Designing a nanobody against an ABM domain-containing protein

The target is an ABM domain-containing protein with this sequence: MVFVNLQLRIKKGLESEFIEELNVLLKETRAYEGCHAVYFIQNQDDPSNLEFCSKWDSRQHYENYLQWRIDSGILEDVSNRYGDGDPVWRYFDLVSEF

The starting nanobody, numbered sequentially along its chain, is: QVQLQESGGGLVQAGGSLRLSCAASGYTYIIFEMGWYRQAPGKEREFVAAIKLFGSTKYADSVKGRFTISRDNAKNTVYLQMNSLKPEDTAVYYCAASQDYDALDLYWGQGTQVTVSS

Predicted complex (target, then binder):
Amino acid sequence: MVFVNLQLRIKKGLESEFIEELNVLLKETRAYEGCHAVYFIQNQDDPSNLEFCSKWDSRQHYENYLQWRIDSGILEDVSNRYGDGDPVWRYFDLVSEF
Amino acid sequence: QVQLQESGGGLVQAGGSLRLSCAASGYTYIIFEMGWYRQAPGKEREFVAAIKLFGSTKYADSVKGRFTISRDNAKNTVYLQMNSLKPEDTAVYYCAASQDYDALDLYWGQGTQVTVSS
């Protein structure tokens, strides 16, 4: 079980449009093999900072999904239209759940 | 295990151009960063250029404006376009790749010789 955090910076003024487009795509993400949960979150103090927090069977399951998005070209297309800096990936073990 | 194969090295006269290529294979995780280092005889290996998955680039000051790094994510292949070559650019050029975002652990290629004659 792996917890994946993806941190984004979005072009100022395009945050709402980005959210609308990603909400459609994230249905496919949640349905992908090995996905257990997807949270799409926005920083209350910095609205241009948006993040995904997701739970997967393994890092390989998540990176199979990520490769699928890369191969389709949608990841580059979305990044070019909305991105304002490099995304940051972090991978975590789930230590405890209460 | 990640394997890196460089190509495109050779002998060129000063002021000339070369294009290096490096293809990755054998990876199981996403390759978040690819780049080039070089080592001249009797010197330490030094950074040349790097490119992240979404196109952010870094260059050593000594090559800025002359070298251009680019990447084909579908092929996991990185390129180094080297223009206005100088004898000081003579070195073995090594491809490097990382499966972690901060490039803390690097895989290395075998190297390709670039020789710039005056």

All structures and binding outcomes here are computed predictions rather than measurements.

The first mutant carries Y29N in CDR1 and Q99E in CDR3. Y29 rests against the target's R59, Q60 and E63, while Q99 makes a backbone hydrogen bond to R59. The pair yields a binder predicted to grip about as firmly as the starting design, which remains the current lead. N29 keeps only E63, and E99 just grazes R59, so the opposite charges apparently form no useful salt bridge.

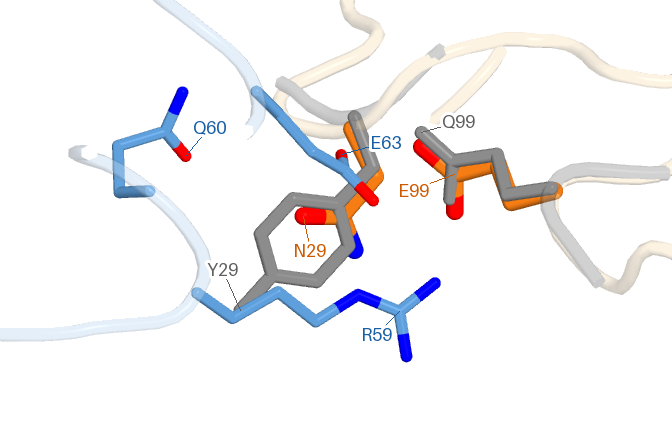
Y29N and Q99E near target R59, Q60 and E63, with old side chains gray, new ones orange and target residues blue. Only one of the repeated predictions is pictured each time, with dashes for its possible hydrogen bonds; a bond that most other predictions lack is treated as absent in the text.

T28Y and Y29E change neighbors in CDR1, where T28 makes a backbone hydrogen bond to target Q60 and Y29 meets target R59, Q60 and E63. There is reason to expect that they make binding weaker. Y28 finds no lasting partner, and E29 sits close to E63, where like charges probably repel.

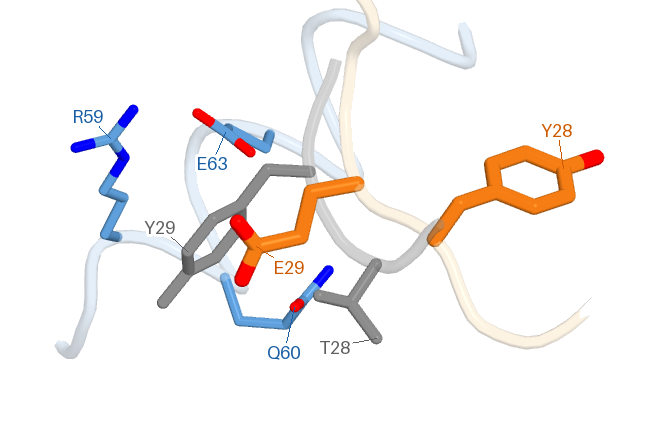
Y29E and T28Y near target R59, Q60 and E63.

F32Y in CDR1 comes with L106Y in CDR3. F32 lies against target L66 and W89, while L106 has no stable contact. The substitutions enhance predicted affinity, and this mutant becomes the current lead. Y32 touches target W89 and Y91 and hydrogen bonds to E63 and Y91. Its hydroxyl plausibly suits the polar rim of this aromatic patch, although Y106, still without a partner, could contribute indirectly.

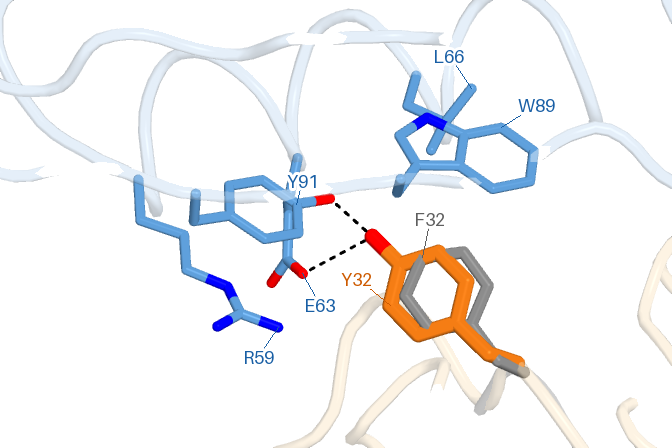
F32Y near target E63, L66, W89 and Y91.

Y29N is next paired with K52Y in CDR2. In the current lead, Y29 touches target E63 and K52 brushes target D86. Predicted binding goes down. N29 gains a hydrogen bond to E63, but Y52 makes no lasting contact. Removing a positive charge near the acidic D86 may be the cost.

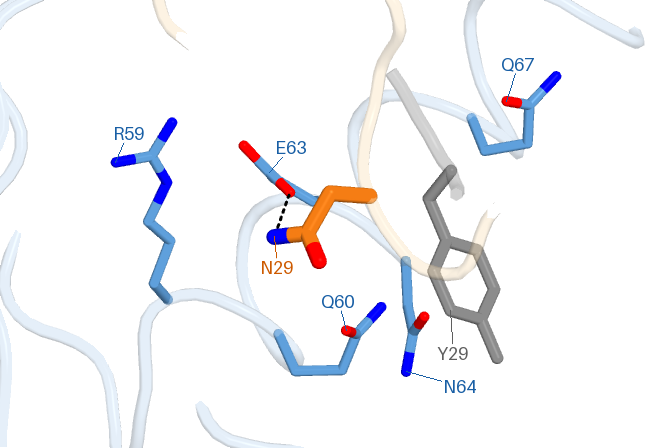
Y29N near target Q60, E63 and N64.

Another mutant joins Y29N to A103G in CDR3. Y29 again starts against target E63, and A103 has no regular partner. This variant is predicted to perform better than the current lead and replaces it. N29 hydrogen bonds to target Q60 and E63. Elsewhere, the binder's F54 trades target W89 for I70, and its S56 adds a backbone hydrogen bond to target D86. A small amide may suit the polar helix surface while glycine lets CDR3 adjust, but Y29N's mixed results prevent crediting it alone.

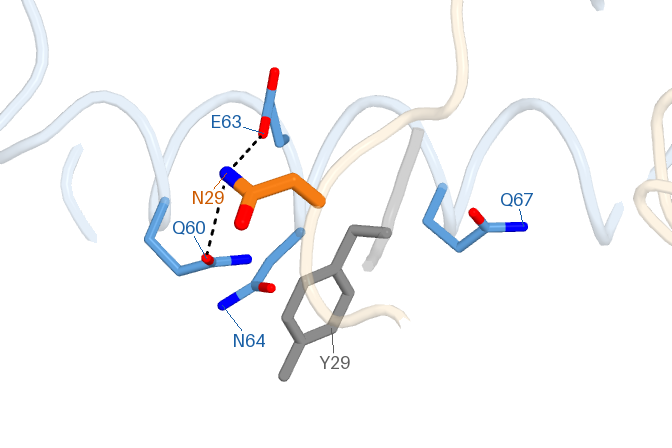
Y29N near target Q60, E63, N64 and Q67.

I30W, Y32N and Y101M span CDR1 and CDR3. I30 contacts target E63, L66 and Q67; Y32 engages E63, W89 and Y91; and Y101 covers target P87, V88 and W89. The mutations yield a binder expected to grip far less firmly than the current lead. No reliable bound arrangement emerges, so contacts cannot explain the loss. Crowding at position 30 and the removal of two aromatic rings are both candidates.

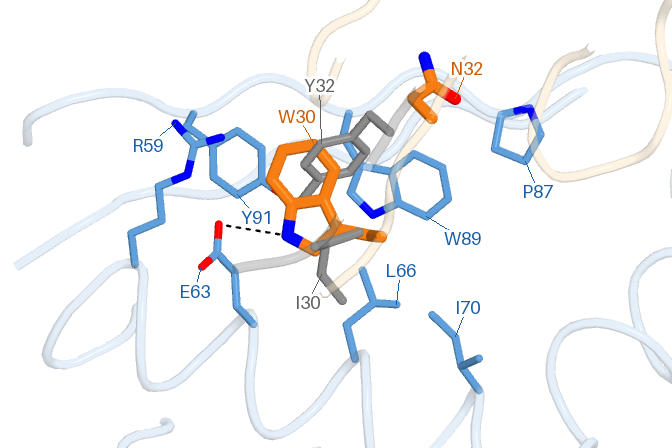
I30W and Y32N near target E63, L66, W89 and Y91.

T28Q and Y32F alter CDR1, where T28 bonds through its backbone to target Q60 and Y32 hydrogen bonds to target E63 and Y91. We can expect them to make binding weaker. Q28 preserves the backbone bond. F32 still touches target W89 and Y91 but loses the hydrogen bonds, which again suggests that the hydroxyl matters. The binder's F54 also shifts, and S56 loses its backbone bond to target D86.

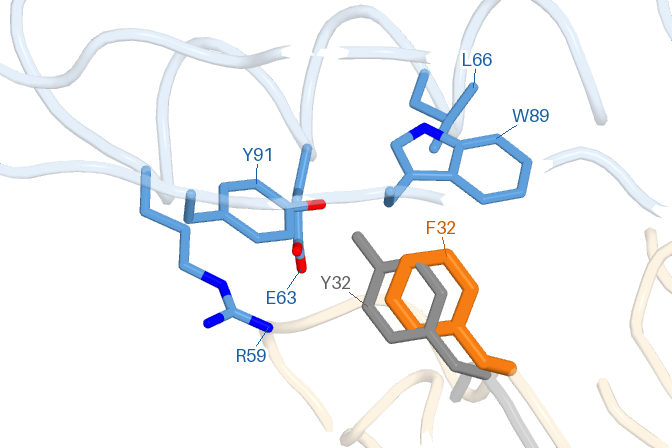
Y32F near target E63, W89 and Y91.

Y27N and I30L also lie in CDR1. Y27 skims target Q67, while I30 nestles against target E63, L66 and Q67, with a backbone hydrogen bond to E63. The substitutions greatly reduce predicted affinity. N27 has no stable contact, and L30 keeps the same neighbors without the backbone bond. The binder's T28 and N29 lose their bonds to target Q60 and E63 respectively. Either the lost ring or the altered branching may disturb the whole loop.

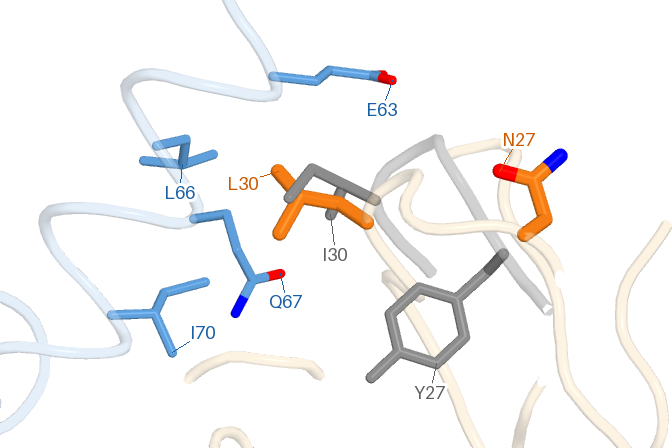
I30L and Y27N near target E63, L66 and Q67.

L53M and S56R in CDR2 accompany Y101L. L53 touches target I70 and W89, S56 hydrogen bonds to target D86, and Y101 lies along target P87 to W89, bonding to the P87 backbone. Modelled binding goes down sharply. M53 retains its contacts, R56 meets D86 without hydrogen bonding, and L101 leaves P87 and V88, touching target W89 and Y91. The lost bonds and reduced coverage may both matter; an opposite charge does not guarantee a salt bridge.

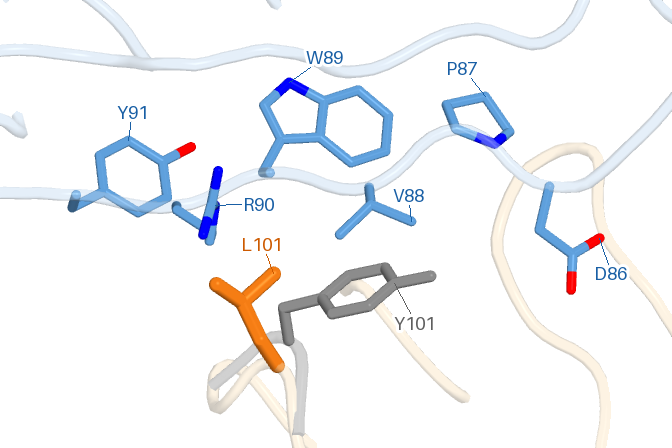
Y101L near target P87, V88, W89 and Y91.

E33N in CDR1 is combined with Y101F and D102E in CDR3. Of the old residues, only Y101 consistently touches the target, along P87 to W89. This variant is predicted to outperform the current lead and takes its place. F101 keeps the ring contacts without the P87 hydrogen bond, N33 has no partner, and E102 grazes target W89. The binder's K52 now forms a salt bridge with target D86. Perhaps removing the charge of E33 frees the lysine, though no mutant tests this alone.

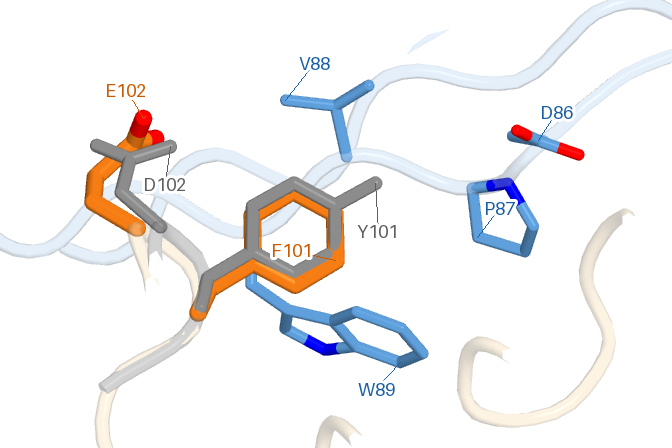
Y101F and D102E near target P87, V88 and W89.

D100N and F101Y change CDR3, where D100 lightly touches target R59 and F101 covers target P87 to W89. They yield a binder predicted to grip about as firmly as the current lead, which is retained. N100 remains marginal, and Y101 regains the hydrogen bond to P87's backbone while losing its snug contact with that residue. This hydroxyl appears to add little overall.

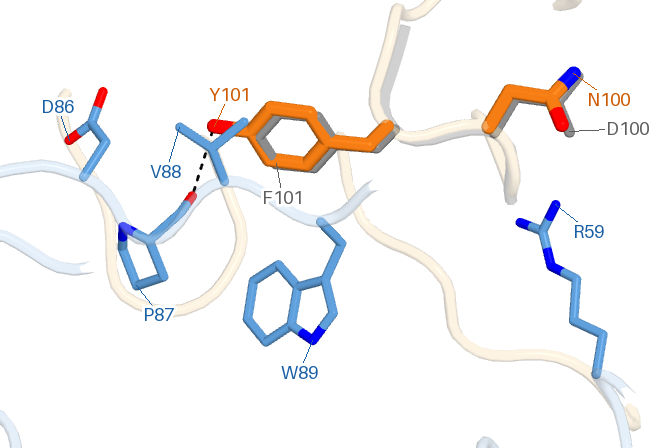
F101Y and D100N near target R59, P87, V88 and W89.

F54S and S56D sit in CDR2. F54 leans on target I70, L75 and E76, and S56 hydrogen bonds to target D86. There is reason to expect much weaker binding. S54 touches only target P87, and D56 brings a negative charge up against D86. Lost hydrophobic burial and charge repulsion probably both contribute.

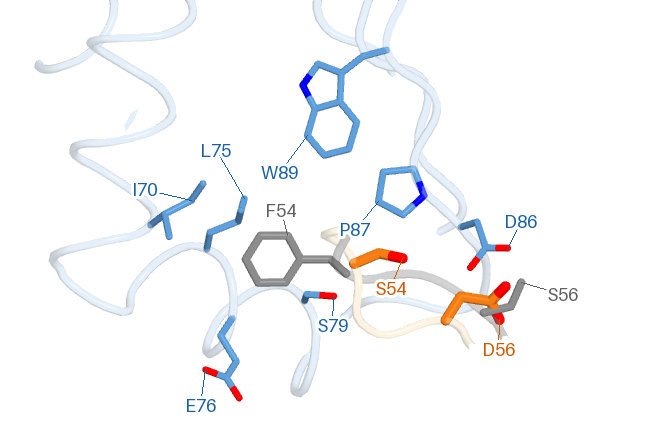
F54S and S56D near target I70, L75, E76, D86 and P87.

I30Y and F54Y replace residues that face the target's helices, I30 at E63, L66 and Q67, and F54 at I70, L75 and E76. The substitutions strongly reduce computed affinity. The binder cannot be placed with confidence, so its new contacts are unknown. Extra bulk or a buried hydroxyl might fit poorly at either site.

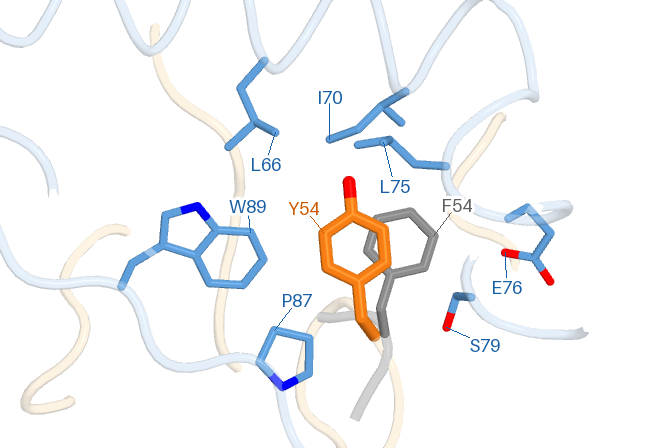
F54Y, laid onto the earlier design's pose, near target I70, L75 and E76.

Y32E and L53G affect two residues that share target W89; Y32 also bonds to target E63 and Y91, and L53 touches target I70. Predicted binding falls steeply. With no dependable pose, the reason is conjecture: glutamate could repel E63, and glycine leaves no side chain to cover I70 and W89.

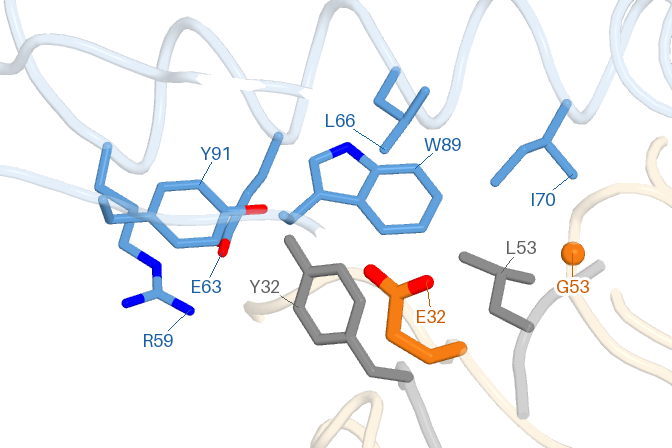
Y32E and L53G near target E63, I70, W89 and Y91.

L53F and F101W enlarge two side chains, L53 against target I70 and W89, and F101 along target P87 to W89. The variant is predicted to perform far worse than the current lead. F53 loses W89, while W101 extends to target D86. The binder also loses K52's salt bridge to D86, N29's bond to target E63 and F54's contact with I70. The larger rings may displace their neighbors.

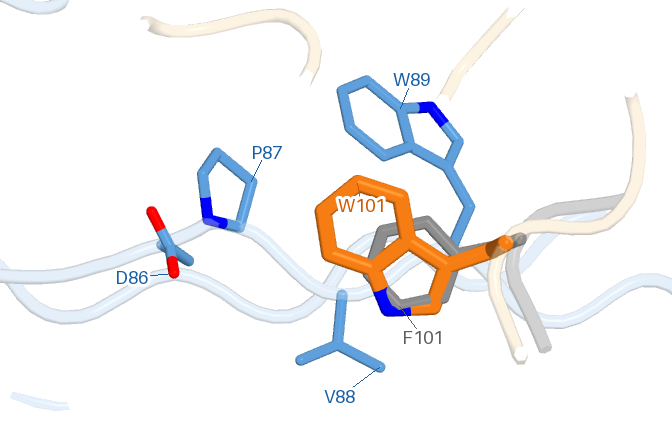
F101W near target D86, P87, V88 and W89.

K52G comes with D100S. K52 forms the salt bridge to target D86, and D100 only brushes target R59. The pair yields a binder expected to grip far less firmly than the current lead. G52 has no lasting contact, and S100 still just reaches R59. The missing salt bridge is a likely cause, though the binder's F54 also shifts and Q99 loses its backbone bond to R59.

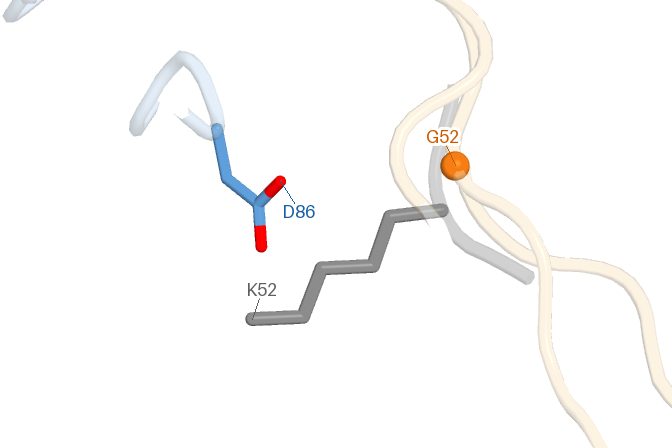
K52G near target D86.

The best design carries Y29N, F32Y, E33N, Y101F, D102E, A103G and L106Y. It is predicted to bind far better than the starting nanobody, with a confidently modelled interface.

Its sequence is: QVQLQESGGGLVQAGGSLRLSCAASGYTNIIYNMGWYRQAPGKEREFVAAIKLFGSTKYADSVKGRFTISRDNAKNTVYLQMNSLKPEDTAVYYCAASQDFEGLDYYWGQGTQVTVSS

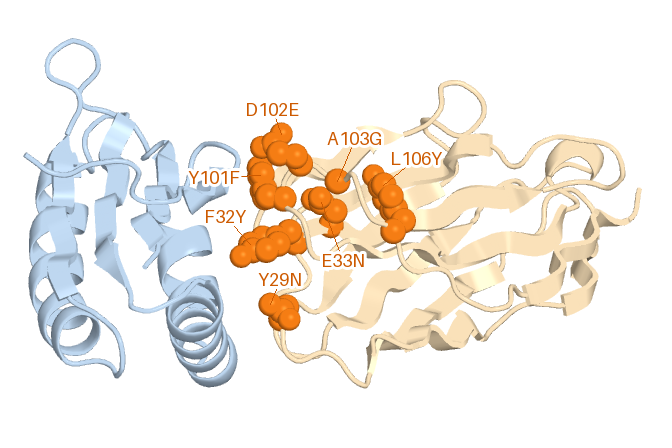
The whole final complex, target pale blue and binder pale orange, with side chains that differ from the start as orange spheres.

The predictions favor a binder that covers the target's hydrophobic patch around L66, I70 and W89 and offers polar partners to the acidic E63 and D86. In CDR1, that means a backbone bond from T28 to target Q60, a small amide at 29 for target Q60 and E63, isoleucine at 30 against the helix, and tyrosine at 32 to reach target E63 and Y91. In CDR2, they favor lysine at 52 and serine at 56 for D86, with leucine at 53 and phenylalanine at 54 around I70. Framework N73 adds a hydrogen bond to target E76. In CDR3, Q99 bonds through its backbone to target R59, and either phenylalanine or tyrosine at 101 suits target P87 to W89.

Because the mutations come in groups, each preference is an inference. Taken together, the predictions disfavor acidic residues at binder positions 29, 32 and 56, larger rings at 30, 53 and 101, trimming the side chains at 52, 53 or 54, and giving up the aromatic ring at 32 or 101.